Interviewer: How does a binder grip a surface where glutamates and arginines are interspersed with leucines and exposed backbone? That is the problem on this STAS domain-containing protein from Alphaproteobacteria.

The target sequence is: MVSVRKEAIVTIEGTLGVKDSKDIGQRLYEALDKHECVTIDVHEQAECSIGIVQIIISAQRTARHLGRELRLADTPSPAFKTILIRAGLLSPDGGARTEEEQFWVSSAAELDRELDGVTS

The starting nanobody is: QVKLEESGGGLVQAGRSLRLSCAASEHLDDNFIMGWFRQAPGKERESVAVIYIGGDSTSYADSVKGRFTISRDNAKKTLYLQMNSLKPEDTAVYYCAAYKGYYSNRLSWGQGTQVTVSS

In silico complex, binder last:
Amino acid sequence: MVSVRKEAIVTIEGTLGVKDSKDIGQRLYEALDKHECVTIDVHEQAECSIGIVQIIISAQRTARHLGRELRLADTPSPAFKTILIRAGLLSPDGGARTEEEQFWVSSAAELDRELDGVTS
Amino acid sequence: QVKLEESGGGLVQAGRSLRLSCAASEHLDDNFIMGWFRQAPGKERESVAVIYIGGDSTSYADSVKGRFTISRDNAKKTLYLQMNSLKPEDTAVYYCAAYKGYYSNRLSWGQGTQVTVSS
């Protein structure tokens, strides 16, 4: 079964400064405005950058407002997982118990496999 | 997480119709992605039909296109699968699954309902 929804990938790479956060936020808004599903691909260099968590949380709010799907390309690296735990977005043991927490540990590839029914 | 419960399965003759229902534990809105899946004996579970955010984008397995229709009624908290022109190869346990697209990317699954189509 093949999805027919309009999709985009927004790649966030390199070490981000404060100025980059505005540009990335606008890129995410435009992608969500034009596509039914947006996947954010955060490369390791960007995972520990200032503001990355807030950029993604802002994109979640935009997706809810516009009625769009938002996904992360990959599960968090160990370093990013530590940041998420300290920010209170994951349980102290690194687990994901609430729906909000589950967003951060899911991946687009895993969800696509479940929707296609191959690995469930 | 949303809790899901399927109903409407049973034994039917080939060529006839069934409608499956999936009751949800919370109010459905346009931010849910929902689908029907099935697993025949000895086979892997496969996607049958998916309804995406907004309700206008749907996907169907090639084997059911033109015969099955997915729909939902948010006020009744119910997802439907209308199955027409049933064939013996449609025999399977049918599962409902759902998630919120902006918030959780993990499917919640129902327990399944058996559909058996006799020749």

Designer: Burying charged or polar groups costs them their water, so they generally need partners. Every structure and binding effect here comes from prediction, and none from measurement. Numbering runs sequentially along each chain, without an antibody scheme. Substitutions are always in the binder, and each variant is built on and compared with the incumbent, the best design so far.

Interviewer: In CDR3, Lys100 forms a salt bridge with target Glu99. What about Lys100 to Tyr?

Designer: The calculation strongly disfavors it. Tyrosine finds no steady contact, and framework Ser47 loses its packing on target Met1. Giving up the charge pair probably explains the loss.

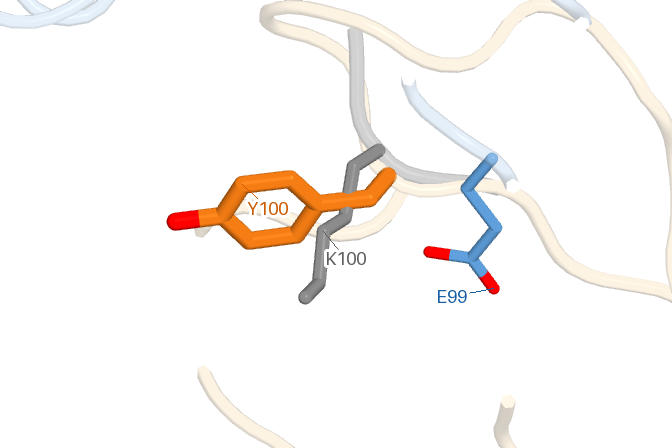
Lys100 to Tyr near Glu99, with the old side chain gray, the new one orange and target residues blue. The close-ups each come from a single predicted structure, whose polar contacts are dashed; the text goes by what most predictions agree on, which may be fewer bonds.

Interviewer: Tyr52 in CDR2 packs on target Arg5, and Gly101 in CDR3 hydrogen-bonds backbone to backbone with target Leu70. Take Tyr52 to His with Gly101 to Asp.

Designer: That variant is far less likely to bind, by the model, and has no reliable pose. Aspartate might crowd the backbone pairing, but either substitution could be responsible.

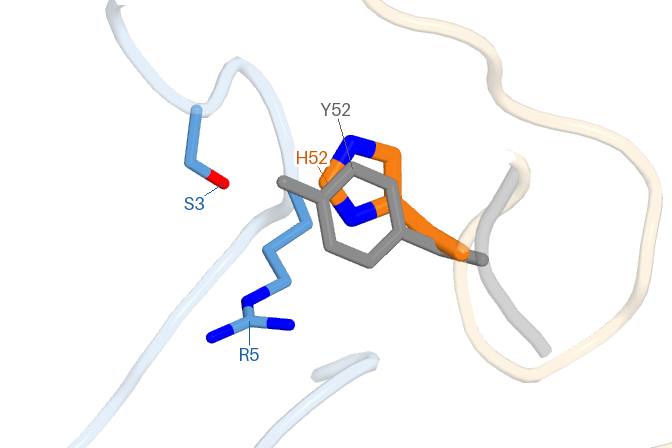
Tyr52 to His near target Ser3 and Arg5, overlaid on the earlier pose.

Interviewer: And Tyr52 to Ile, Tyr103 to Arg and Leu107 to Ile? The latter two, in CDR3, rest on target Glu99 and Glu100, and on Glu114 and Leu115, respectively.

Designer: They are predicted to destabilize the complex greatly, leaving its arrangement uncertain. Offering arginine to the glutamates is not enough in this combination.

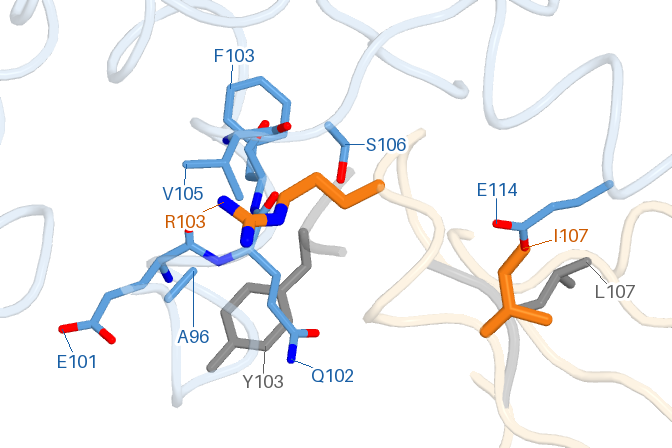
Tyr103 to Arg and Leu107 to Ile, overlaid on the earlier pose near target Gln102, Phe103 and Glu114.

Interviewer: Tyr102 in CDR3 packs on target Ala63 and Arg64, while its backbone bonds to Gln60. Suppose Tyr102 to Leu accompanies Leu107 to Ile.

Designer: The pair is heavily disfavored by the calculation, with no dependable placement. Both side chains change shape against target helices, which may spoil the fit.

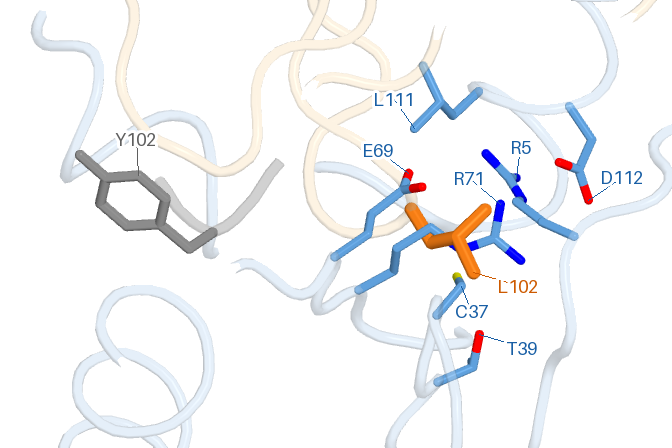
Tyr102 to Leu, overlaid on the earlier pose with target Glu69, Arg71 and Leu111.

Interviewer: Ile33 in CDR1 touches target Glu69, and Val50 in CDR2 touches Met1. What of Ile33 to Tyr, Val50 to Tyr and Tyr103 to Asp?

Designer: By the model, binding becomes much less likely, and no pose is trustworthy. The larger rings may crowd the interface, or aspartate may repel the target's glutamates.

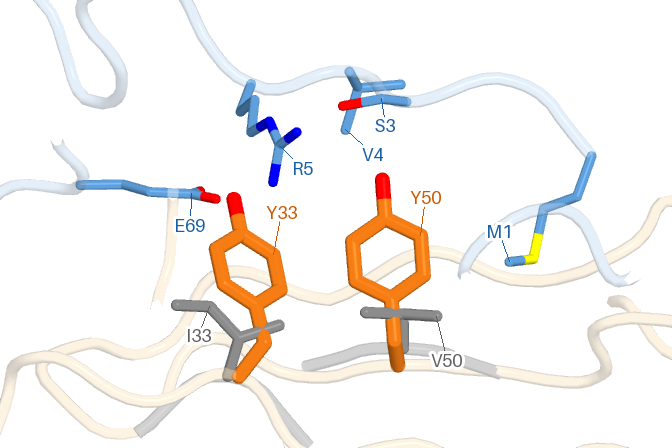
Ile33 to Tyr and Val50 to Tyr, overlaid on the earlier pose near target Met1, Arg5 and Glu69.

Interviewer: Ser59 in CDR2 rests on target Met1 and bonds to the Val2 backbone. Consider Ser59 to Thr, Tyr52 to His and Tyr102 to Trp.

Designer: The calculation disfavors them. Trp102 preserves the old contacts, but His52 only grazes target Arg5, and Thr59 keeps Met1 without the bond to Val2. Binder Ser57 also loses its bond to target Glu36, so a looser CDR2 is a plausible cause.

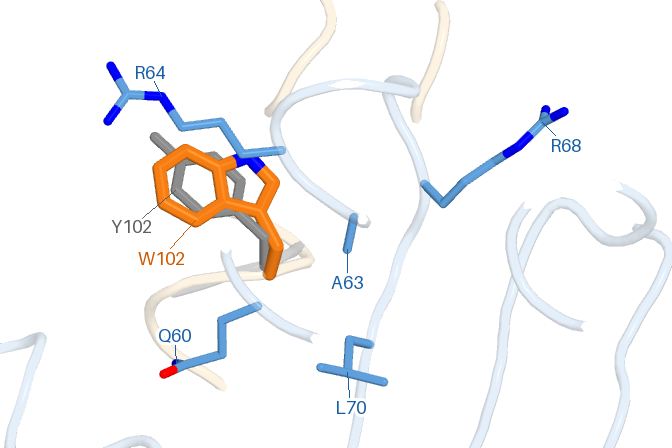
Tyr102 to Trp beside target Gln60, Ala63 and Arg64.

Interviewer: Asn31 in CDR1 brushes target Ala63, Arg64 and Gly67, while Asn105 in CDR3 packs on target Phe103 and Leu111. How about Asn31 to Ile with Asn105 to His?

Designer: Severe destabilization is predicted, with no convincing pose. Two small amides are gone, and the old contacts don't show which matters.

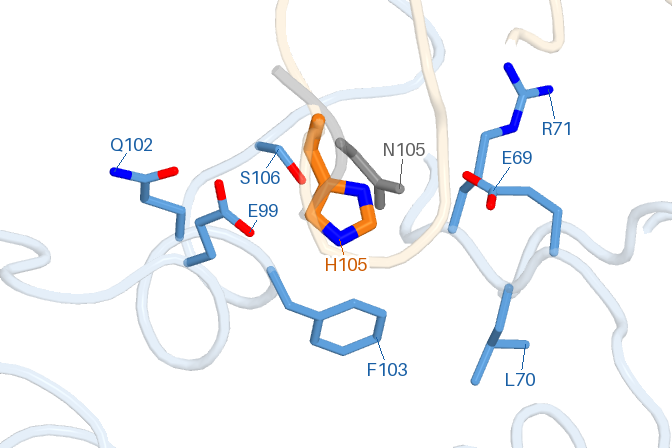
Asn105 to His among target Arg71, Glu99 and Phe103.

Interviewer: What does Tyr52 to Asn do alone, at the contact with target Arg5?

Designer: It makes binding far less likely in the model, which cannot place the nanobody reliably. A broad ring probably covers arginine in a way that a short amide cannot.

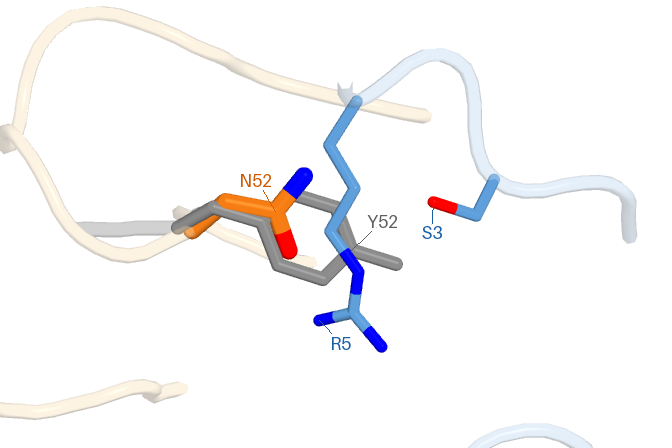
Tyr52 to Asn, overlaid on the earlier pose by target Ser3 and Arg5.

Interviewer: Back at the helix contacts, take Asn31 to Arg, Tyr102 to Ser and Leu107 to Arg.

Designer: These are strongly disfavored, and the calculation settles on no pose. Arg31 might repel target Arg64, while the other two give up ring or hydrophobic packing.

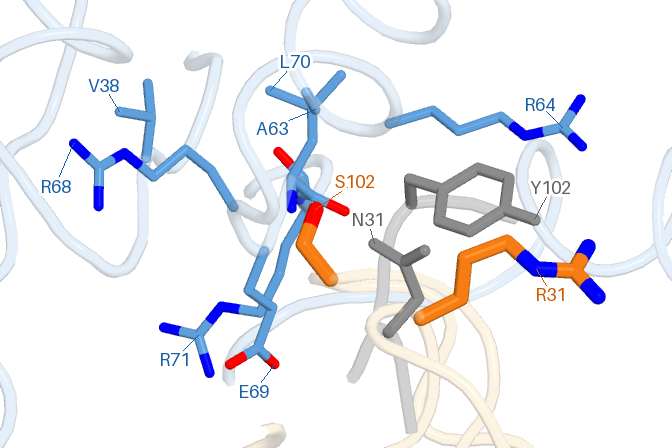
Tyr102 to Ser and Asn31 to Arg, overlaid on the earlier pose near target Ala63, Arg64 and Arg68.

Interviewer: Tyr103 to Phe removes a hydroxyl from the ring lying on target Glu99 and Glu100. What follows?

Designer: It is predicted to stabilize the complex and becomes the incumbent. The ring keeps both contacts and adds target Gln60. Binder Ser104 shifts from target Glu99 to Arg71 and bonds to the Leu70 backbone, while Asn105 leaves Leu111 and bonds to the Glu99 backbone. Dropping the hydroxyl seems to let CDR3 reseat.

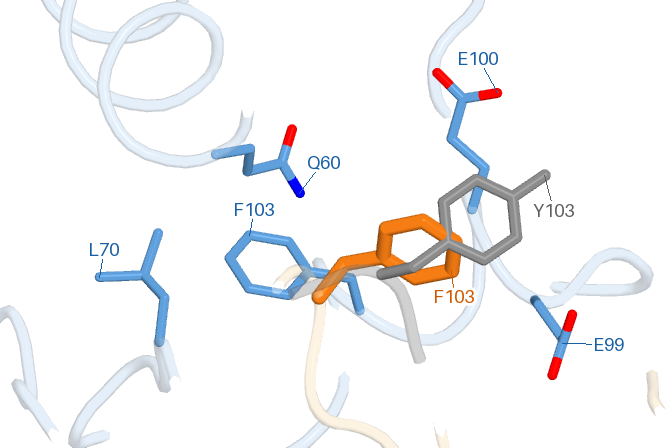
Tyr103 to Phe among target Gln60, Glu99, Glu100 and Phe103.

Interviewer: Binder Ser104 also bonds to target Glu69. What about Ser104 to Thr, with Val50 to Trp near Met1 and Tyr102 to Leu on the helix?

Designer: The calculation weighs heavily against this variant and gives no credible pose. Extra bulk at 50 or 104 could be responsible, as could losing the ring at 102.

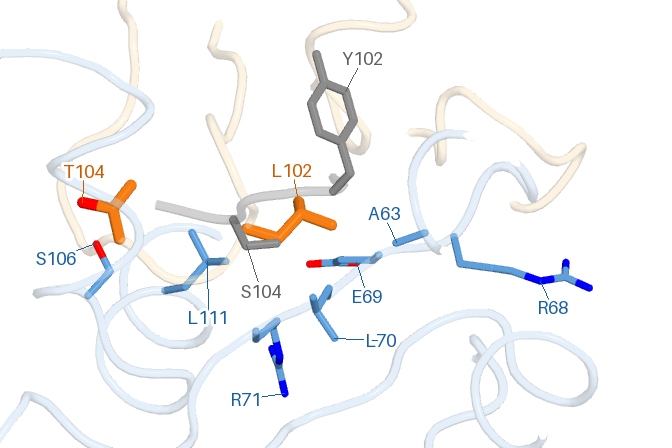
Tyr102 to Leu and Ser104 to Thr, overlaid on the earlier pose near target Ala63, Leu70 and Arg71.

Interviewer: Arg106 in CDR3 only skims target Ser106, Leu111 and Glu114. Combine Arg106 to Lys with Ser59 to Ala and Ser104 to Gly, replacing two hydrogen-bonding serines.

Designer: This one is more likely to bind, by the model, and all three carry forward. Ala59 packs on target Val4, Val118 and Thr119, Gly104 pairs backbones with Leu70, and Lys106 reaches Gln102, although Ser57 loses its bond to Glu36. Smaller residues may allow a closer approach, but none earns separate credit.

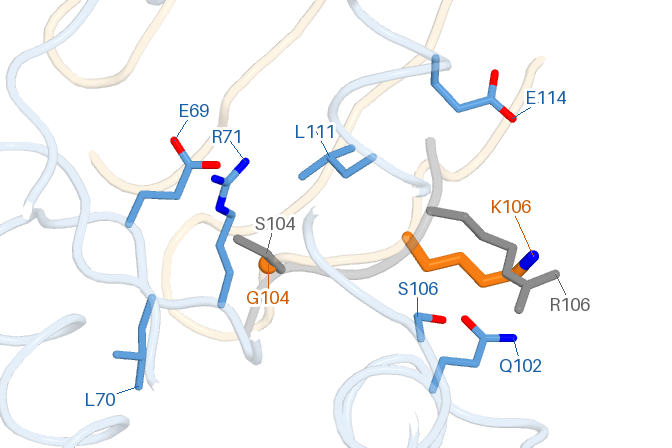
Ser104 to Gly and Arg106 to Lys near target Leu70, Arg71 and Gln102.

Interviewer: Next is Ile33 to Phe, at target Glu69, with Tyr102 to Phe, at Ala63 and Arg64.

Designer: A large destabilization is predicted, and the pose is unresolved. The ring at 33 may be too bulky, though the missing hydroxyl at 102 could also matter.

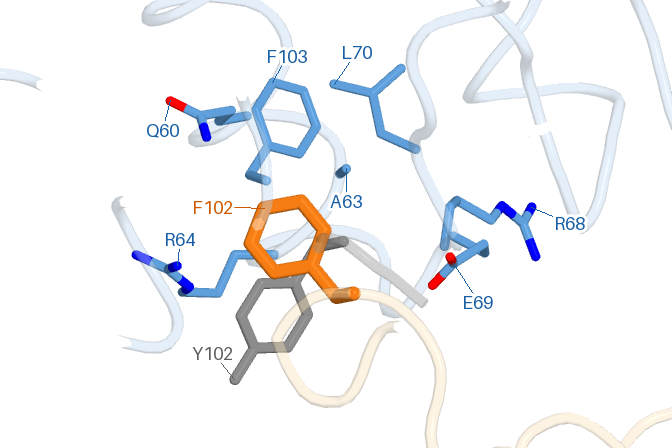
Tyr102 to Phe beside target Gln60, Ala63 and Arg64.

Interviewer: Tyr99 in CDR3 hydrogen-bonds to target Glu69 and packs on it and Leu111. How does Tyr99 to Phe fare?

Designer: The calculation sharply disfavors it and finds no secure pose. Only the hydroxyl is removed, which suggests that its bond to the glutamate matters.

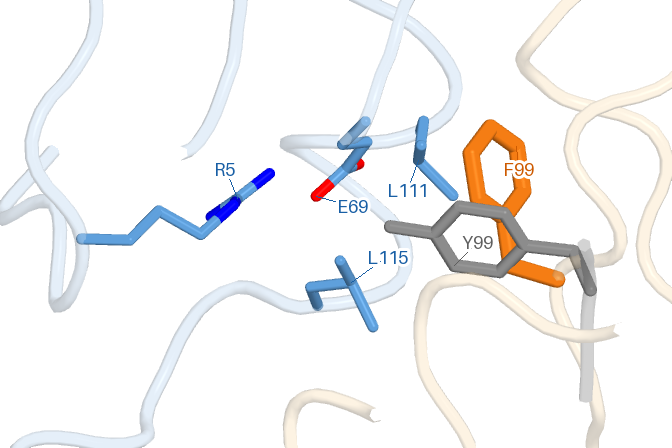
Tyr99 to Phe, overlaid on the earlier pose near target Glu69 and Leu111.

Interviewer: Leu107 now packs on target Glu114. What about Leu107 to Ile alone?

Designer: Binding is much less likely, by the model. Isoleucine touches target Leu111, Glu114 and Leu115, and Tyr102 gains a bond to Arg64. However, binder Asn31 leaves target Arg64, and Ile53 leaves Gly67 and Arg68. Branching nearer the backbone may shift the binder, but the contacts don't explain so large a loss.

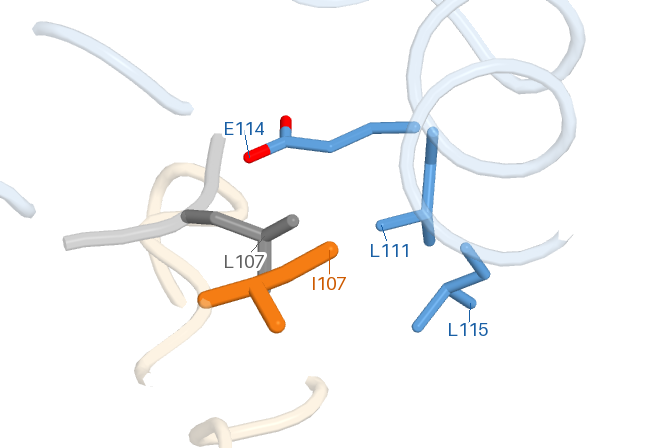
Leu107 to Ile against target Leu111, Glu114 and Leu115.

Interviewer: Binder Phe103 sits on target Gln60, Glu99, Glu100 and Phe103. Take Phe103 to Leu with its neighbor's Tyr102 to His.

Designer: Together they are predicted to destabilize the complex badly, with no firm placement. Shrinking both side chains may leave the helices poorly covered.

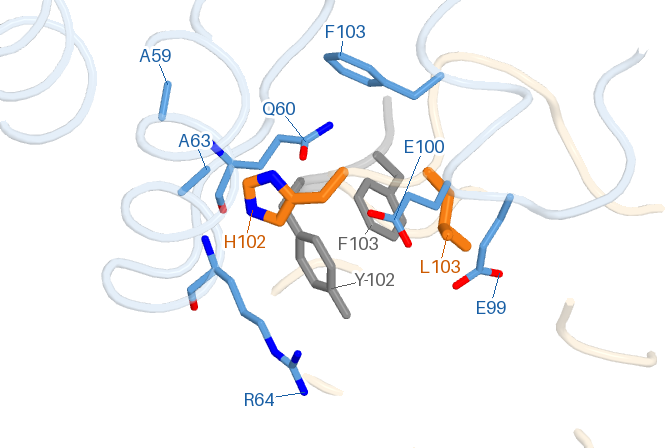
Tyr102 to His and Phe103 to Leu, overlaid on the earlier pose near target Gln60, Arg64 and Glu100.

Interviewer: Ser57 in CDR2 now hardly reaches target Glu36. What about Ser57 to Arg with Tyr102 to Thr?

Designer: The variant is disfavored by the calculation. Arg57 forms a salt bridge with target Glu36 and packs on Val4 and Arg5, while Thr102 keeps Ala63 and Arg64. But binder Phe103 trades target Gln60 and Phe103 for Arg64, so disturbed CDR3 packing may outweigh the new charge pair.

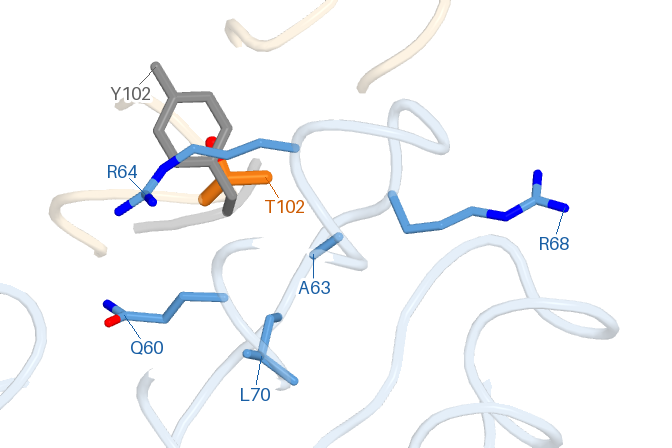
Tyr102 to Thr beside target Gln60, Ala63 and Arg64.

Interviewer: Gly55 in CDR2 has no steady contact. Consider Gly55 to Ile with Ser57 to Asn.

Designer: The calculation favors the pair, making this the incumbent. Ile55 packs on target Arg5 and Glu36, and Asn57 bonds to the Val4 backbone. Together they seem to outweigh Ile53 leaving target Gly67 and Arg68, and Ala59 leaving Val4.

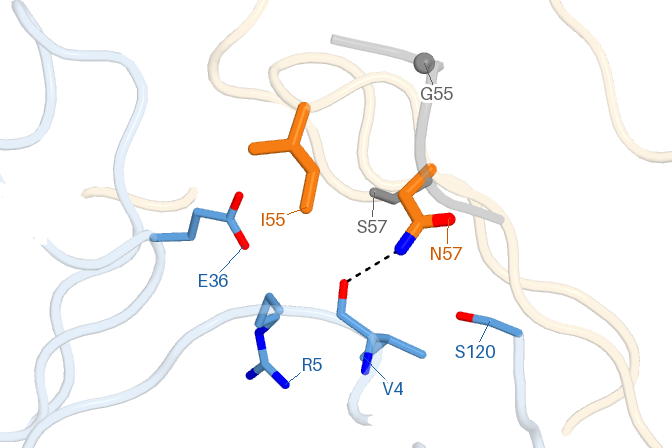
Gly55 to Ile and Ser57 to Asn near target Val4, Arg5 and Glu36, with the old binder overlaid on the new pose.

Interviewer: And Tyr99 to Val, at the contact with target Glu69 and Leu111?

Designer: It is far less likely to bind, by the model, and its pose is undetermined. Like phenylalanine, valine cannot supply the hydrogen bond, and it also lacks the ring's reach.

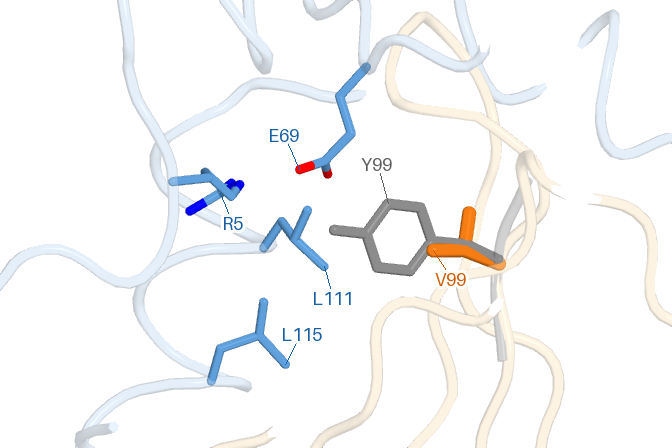
Tyr99 to Val, overlaid on the earlier pose near target Glu69 and Leu111.

Interviewer: Which design comes out best overall?

Designer: The one carrying Gly55 to Ile, Ser57 to Asn, Ser59 to Ala, Tyr103 to Phe, Ser104 to Gly and Arg106 to Lys. The calculation favors it strongly over the start and is confident of its interface.

Its sequence is: QVKLEESGGGLVQAGRSLRLSCAASEHLDDNFIMGWFRQAPGKERESVAVIYIGIDNTAYADSVKGRFTISRDNAKKTLYLQMNSLKPEDTAVYYCAAYKGYFGNKLSWGQGTQVTVSS

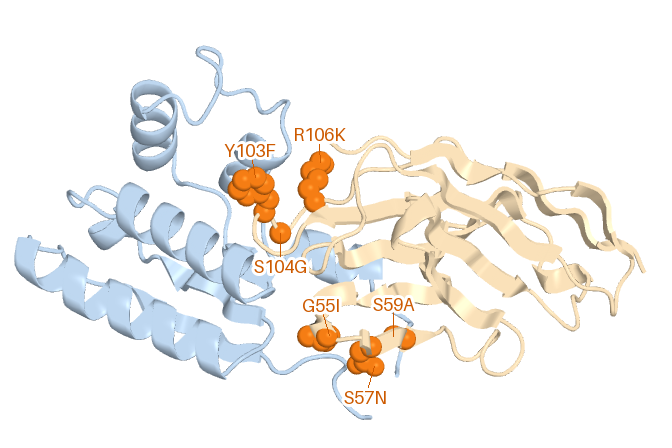
The final complex, with the target pale blue, the binder pale orange and the substituted side chains as orange spheres.

Interviewer: What does this target want from a binder?

Designer: The predictions favor a CDR3 that partners the target's glutamates, with Tyr99 bonding to Glu69 and Lys100 pairing with Glu99. They prefer phenylalanine to tyrosine at binder position 103, and leucine to isoleucine at 107. Gly101 and Gly104 pair backbones with target Leu70, and Tyr102 covers Ala63 and Arg64, though none of those three is tested alone.

In CDR2, they favor the Tyr52 ring on target Arg5 and, within combined substitutions, hydrophobic Ile55, hydrogen-bonding Asn57 and small Ala59. They argue against removing the hydroxyl at 99, the charge at 100 or the ring at 52 and, more tentatively, against large aromatics at 33 and 50. An added contact or salt bridge is no assurance of better predicted binding when packing elsewhere is lost.